# Tuning an antibody against a Marinicella dehydratase

The target is a putative pterin-4-alpha-carbinolamine dehydratase from Marinicella, possibly one domain of it: MNNSDTLETQCQPCQGGMNALSQDQIKSYMQTINPAWQYLPEAVSIKRSFNFKNFSKTMFFVNAVAAMADQQGHHPDVEFGYNYCRVRLTTHEAKGLTTNDFICAKKVDGLV

The starting antibody Fv has a heavy chain (HC) and a light chain (LC): VH: EVQLVESGGGLVQPGGSLRLSCAASGFTISDYQMHWVRQAPGKGLEWVASIIDDGKHTSYADSVKGRFTISADTSKNTAYLQMNSLRAEDTAVYYCARDGYYGDYNSVPGFEYWGQGTLVTVSS VL: DIQMTQSPSSLSASVGDRVTITCRASQSIWTDVAWYQQKPGKAPKLLIYSTTLLQSGVPSRFSGSRSGTDFTLTISSLQPEDFATYYCQQYHEPPFTFGQGTKVEIK

Structure prediction before any mutation:
Amino acid sequence: MNNSDTLETQCQPCQGGMNALSQDQIKSYMQTINPAWQYLPEAVSIKRSFNFKNFSKTMFFVNAVAAMADQQGHHPDVEFGYNYCRVRLTTHEAKGLTTNDFICAKKVDGLV
Amino acid sequence: EVQLVESGGGLVQPGGSLRLSCAASGFTISDYQMHWVRQAPGKGLEWVASIIDDGKHTSYADSVKGRFTISADTSKNTAYLQMNSLRAEDTAVYYCARDGYYGDYNSVPGFEYWGQGTLVTVSS
Amino acid sequence: DIQMTQSPSSLSASVGDRVTITCRASQSIWTDVAWYQQKPGKAPKLLIYSTTLLQSGVPSRFSGSRSGTDFTLTISSLQPEDFATYYCQQYHEPPFTFGQGTKVEIK
């Protein structure tokens, strides 16, 4: 069975109870999302770059990410231009990565 | 199979013009970002120009701005580099290359496919 | 413009040696680095994209890594067919600049 059975399908509130994942947990959860996601240990975050054939498709993706993030109550940092979108996830309240970051990464993977 | 074939290189005087062609097969050129990269004899690689979305978005190296124009003709599945006001320092092998975009199966953001290049020599 | 400073400009090594080539970006480019191999008279070949991801068909002895703005290509056990010139490239933003290249010569 895949690791999605051990993740919530929806993000959980971080206030007062969610701890940053350990390095071993991060390694494990990285296996549950697209291989193009990369862990940035200096920023304690995960990121993925997306490219598109034109600005219209880029903006549809950016808006889809925004809508997903609002529904989940967990938001990435996003940078985009004509044919690219760069998505970075971290949990500021935990000063690191939480399961919410991986839940959102998996949902972002489903938007393409 | 993806292939890129450059043509149009040759000998030209300073101040002259050439048009390079990059004929693509195995994919639709307007679905990808296309690039020209040049390599002067014995030197490294230098990016020259890029085209996205059938010309709706283009970019150029400072060394060629105002002199070179990248374009594409979707009906011929071919990208072009119009080179005007040529200078001796433009002497190089010119490669065309395709990068990928995400959302396509097996897309890769680096310059995944290259042609074999066409030589441009600018000499008086 | 983002500068990619590549070192060394050349090196000699024996078959089986571990070879390390570095590039430093002049500013943050996240992981938007590719590495290319070029043999004499041939077009460059993509080896690695997104700093660490191997292009299909590239042997696993090639790997990439990053520390801040320092990017590294490693060949874990050099083979005779690895004799070539290697280039890094940033594709974060135009101009999509290359390093100056590293010529790897087999002793």

Numbering is sequential along each chain, and residues without HC or LC belong to the target. All structures and outcomes come from computer prediction, so real binding may differ.

The site combines strands and loops. The HC initially covers F50 through N54, plus Y82 and N83, while the LC meets Q38, E42, K47, R86 and R88. This starting design is the first lead.

## HC D to Q at position 31; LC T to S at position 31

What do a neutral amide and a smaller alcohol do? The candidate ranks worse. In the current lead, HC D31 forms a salt bridge with K53, and LC T31 hydrogen-bonds to Q38 and K47. Losing the charge or threonine's methyl could matter, but no reliable pose emerges to say which.

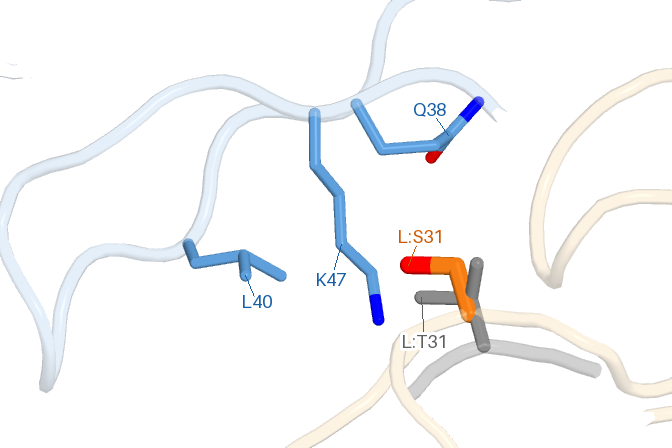
LC T to S at position 31 near Q38, L40 and K47, with the old side chain gray, the new orange and the target blue. Here and below, any dashes link polar atoms that lie close in one sampled model; the text counts only contacts that most of the models share.

## HC D to Y at position 31, Y to H at 101; LC D to E at 32, T to S at 52

How do changes across four loops fare? They bring a large predicted loss, with an uncertain pose. HC position 31 loses its charge, and the ring that lay against F52 and K53 shrinks. The LC partners of R86 and Q38 also change shape, so no single cause stands out.

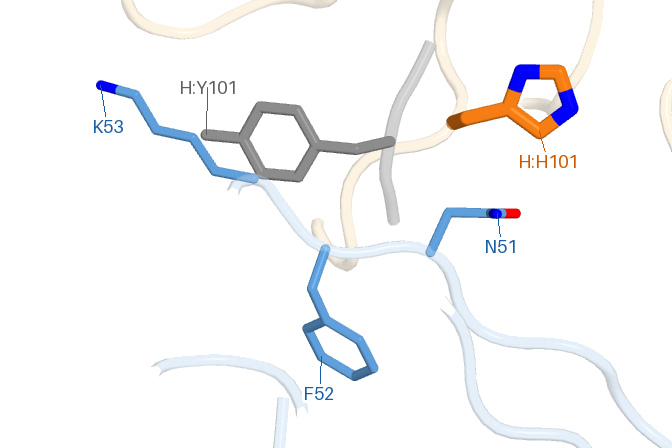
HC Y to H at position 101 near N51, F52 and K53.

## HC I to T at position 52, G to S at 100, Y to N at 101, Y to P at 102

What about reshaping CDR-H2 and CDR-H3? The calculation disfavors it and cannot place the antibody confidently. HC I52 packed against Y82 and N83, and the tyrosines covered F50 through K53. Their replacements offer less nonpolar surface, and proline, lacking a backbone NH, may disrupt the backbone pairing of HC Y102 with N51.

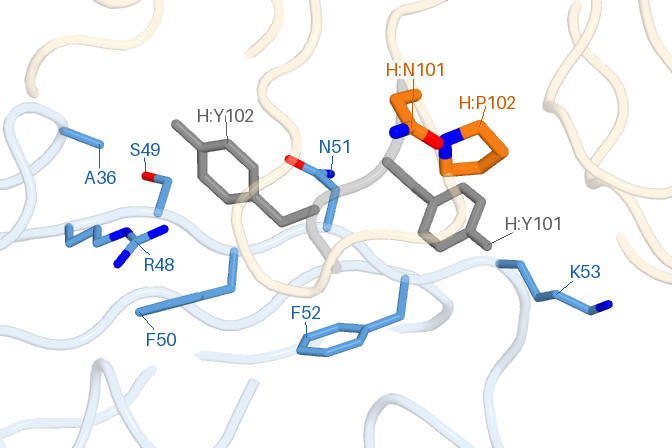
HC Y to N at position 101 and Y to P at 102, overlaid on the earlier pose near F50 through K53.

## LC T to I at position 31, S to R at 50, L to D at 53

How does swapping polarity in CDR-L1 and CDR-L2 work out? This candidate is expected to be a much weaker binder, and its pose is unresolved. LC T31 and S50 both hydrogen-bonded to Q38. Isoleucine has no hydroxyl, arginine may crowd the spot, and aspartate puts charge where leucine grazed P35 and A36.

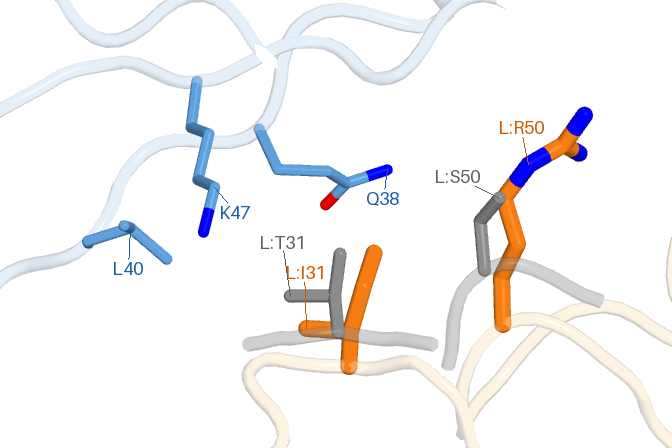
LC T to I at position 31 and S to R at 50 near Q38, L40 and K47.

## LC T to P at position 31, D to N at 32

What follows from a proline and an amide in CDR-L1? The candidate ranks far worse, without a dependable pose. Proline lacks the hydroxyl that served Q38 and K47, and asparagine cannot keep the salt bridge to R86. Either could contribute.

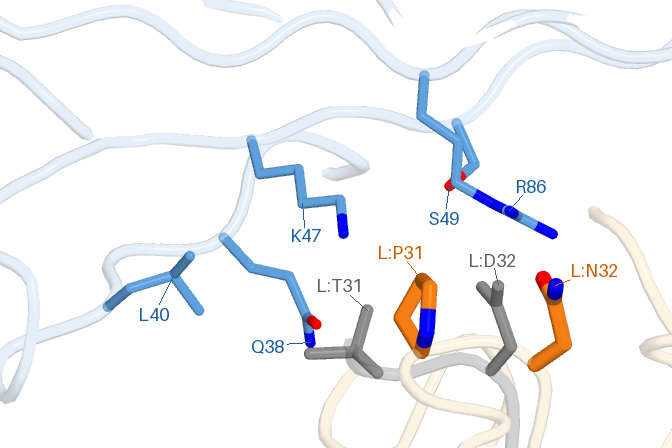
LC T to P at position 31 and D to N at 32 near Q38, K47 and R86.

## HC I to L at position 52, K to R at 56, N to F at 106; LC S to R at 28

How do an isomer and three larger residues compare? They give a predicted gain and become the current lead. HC L52 still packs against Y82 and N83, HC R56 still only brushes Y82, and the other two make no lasting contact. LC W30 picks up A43 while HC Y102 loses packing with N51, leaving the gain largely unexplained.

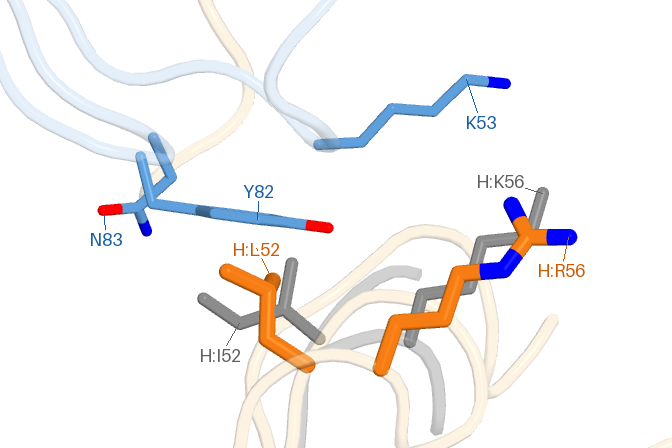
HC I to L at position 52 and K to R at 56 near K53, Y82 and N83.

## HC S to I at position 107, P to I at 109

What do two isoleucines in CDR-H3 bring? The result is inferior by the score. Neither old residue held the target, whereas HC I107 pairs backbones with N51 and packs against F52 and K53, and HC I109 meets N51. However, LC D32 loses a salt bridge to K47, which may offset these additions.

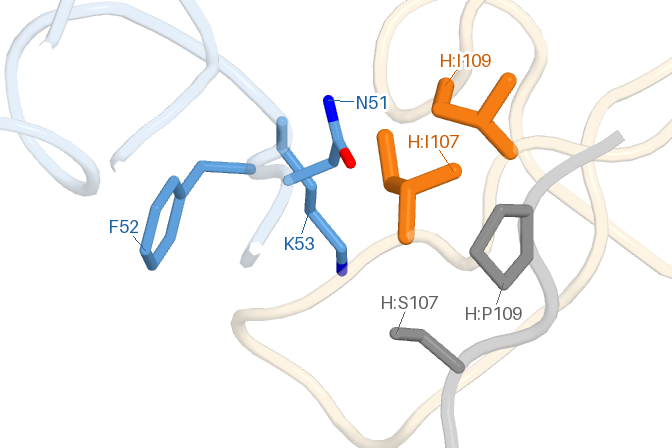
HC S to I at position 107 and P to I at 109 near N51, F52 and K53, with the old binder overlaid on the new pose.

## HC R to Q at position 56, D to N at 104; LC T to N at 31, D to G at 32

What happens when three charges and a threonine go? The calculation strongly disfavors the candidate and finds no trustworthy pose. The HC residues had little or no contact, so the LC changes are likelier causes: LC T31 held Q38, and glycine cannot replace the salt bridges from LC D32 to K47 and R86.

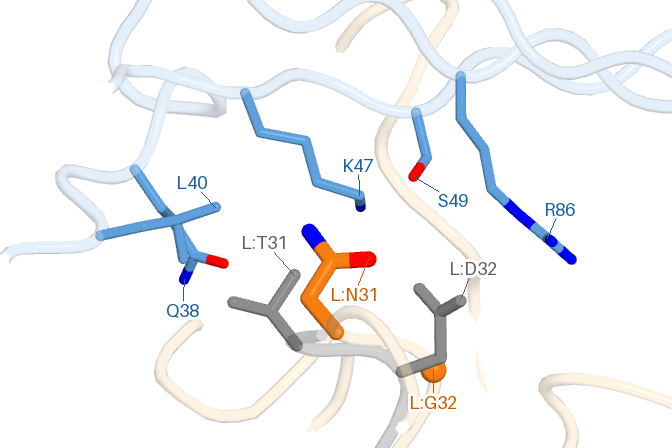
LC T to N at position 31 and D to G at 32, overlaid on the earlier pose near Q38, K47 and R86.

## HC S to I at position 107; LC I to D at 29, P to A at 94

How does this isoleucine fare in different company? The candidate ranks far better and becomes the current lead. The pose shifts, and HC I107 pairs backbones with N51 and packs along N51 through K53. HC Y105 gains a backbone bond to K53 and reaches K57, while HC D31 loses its salt bridge.

Neither LC residue makes steady contact, though both could reshape their loops. Since HC I107 also appeared in a losing candidate, credit belongs to the combination.

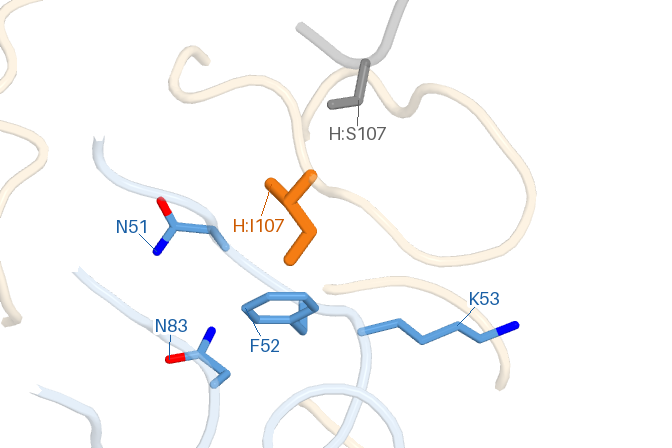
HC S to I at position 107 near N51, F52 and K53, with the old binder overlaid on the new pose.

## HC H to F at position 57, Y to W at 105; LC R to Y at 28

What do three new aromatic rings do? They bring a predicted loss. HC F57 keeps Y82, HC W105 trades packing on F52 and K53 for F60, and LC Y28 remains peripheral. Perhaps more important, framework residue LC R66 loses its bonds to E42 and the Y39 backbone and approaches the similarly charged K47.

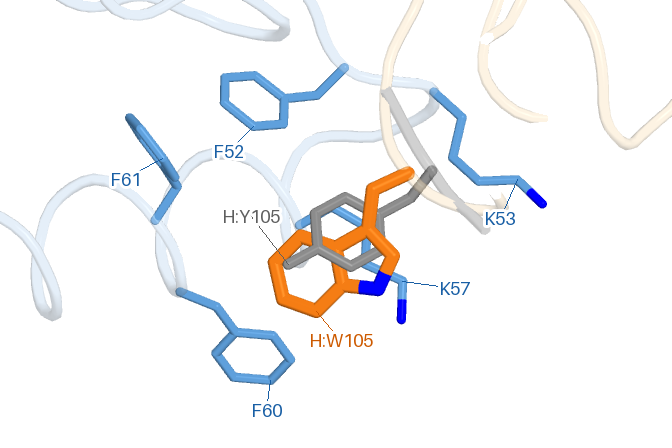
HC Y to W at position 105 near F52, K53, K57 and F60.

## HC P to I at position 109; LC W to I at 30

How does replacing two rings with isoleucine turn out? The candidate is superior by the score and becomes the current lead. HC P109 grazed N51 and LC W30 packed against K47, yet neither replacement holds the target. HC Y105 and I107 also shed contacts, so the interface does not explain the gain.

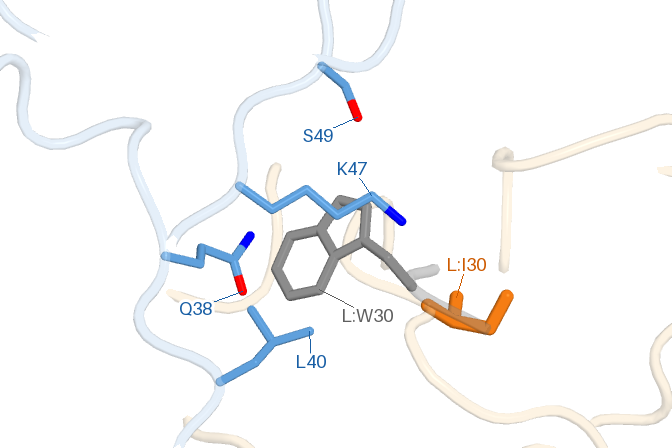
LC W to I at position 30 near Q38, L40, K47 and S49.

## LC R to F at position 28, D to N at 32, S to G at 50, L to G at 53

What comes of two lost charges and two glycines? A much weaker binder is expected. LC F28 packs against E42, and LC position 32 switches its hydrogen bond from S49 to N51. LC S50 and T31 lose their backbone bonds to Q38, packing on P35 and A36 fades, and the LC R66 salt bridge breaks. Together, these losses probably loosen the LC.

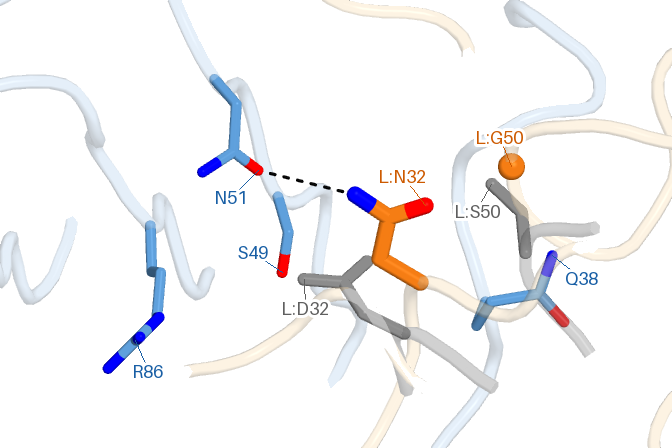
LC D to N at position 32 and S to G at 50 near Q38, S49 and N51.

## HC R to E at position 56, F to R at 106

What about reversing one charge and adding another? This ranks far worse. HC E56 loses a faint contact with Y82, and HC L52 and D53 lose some packing nearby. HC F106 lay against nonpolar F52 and V112, whereas arginine lies by K53 and K57. Despite a new backbone bond to K53, lost packing and like charges may be costly.

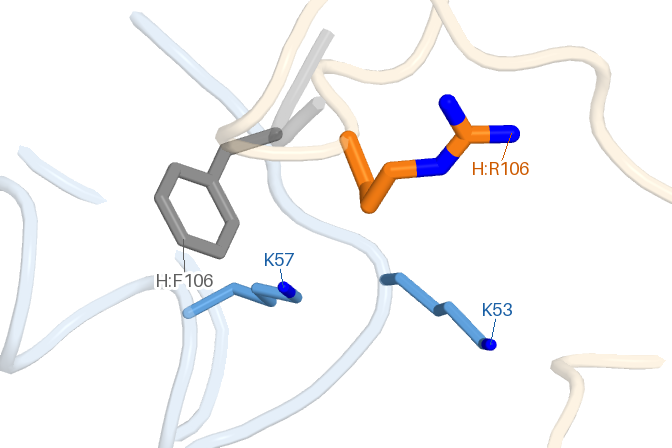
HC F to R at position 106 near K53 and K57, with the old binder overlaid on the new pose.

## HC D to E at position 31, L to A at 52; LC T to R at 31

How do two longer side chains and a shorter one compare? The calculation disfavors them. The pose shifts, and HC E31 only grazes K53, as aspartate did. HC A52 keeps Y82 but loses N83. LC R31 reaches the P35 backbone, giving up threonine's backbone bond to Q38 and its packing on L40. Both replacements may fit less snugly.

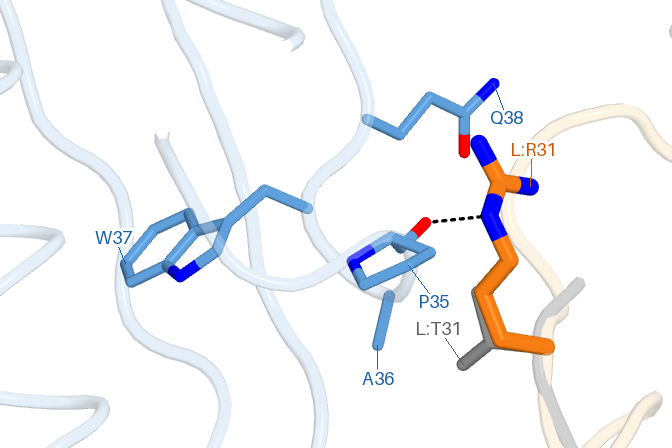
LC T to R at position 31 near P35, A36 and Q38, with the old binder overlaid on the new pose.

## What this target wants

The best design ranks far better than the start and has a confidently predicted interface. It carries HC L52, R56, F106, I107 and I109, with LC R28, D29, I30 and A94: VH: EVQLVESGGGLVQPGGSLRLSCAASGFTISDYQMHWVRQAPGKGLEWVASILDDGRHTSYADSVKGRFTISADTSKNTAYLQMNSLRAEDTAVYYCARDGYYGDYFIVIGFEYWGQGTLVTVSS VL: DIQMTQSPSSLSASVGDRVTITCRASQRDITDVAWYQQKPGKAPKLLIYSTTLLQSGVPSRFSGSRSGTDFTLTISSLQPEDFATYYCQQYHEAPFTFGQGTKVEIK

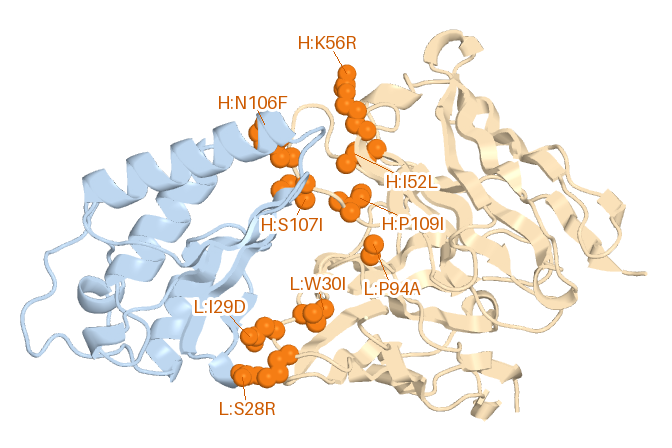
The final complex, with the target pale blue, the binder pale orange and changed side chains as orange spheres.

On the HC, the predictions favor nonpolar packing: L52 against the target's Y82 and N83, F106 against F52 and V112, and V108 against N51. HC D53 and H57 complete the hold on Y82.

On the LC, they favor small polar residues, with T31 and S50 bonding to the target's Q38 and D32 to S49. LC L53 covers P35 and A36, LC H92 bonds to R86, and LC R66 supplies a positive partner for E42.

Every candidate changing LC T31 or D32 ranks lower, though neither change is tested alone. The predictions also discourage stripping CDR-L2 side chains, shrinking HC position 52 or placing positive charge at HC position 106, again only in combinations. Extra contacts alone do not ensure a predicted gain.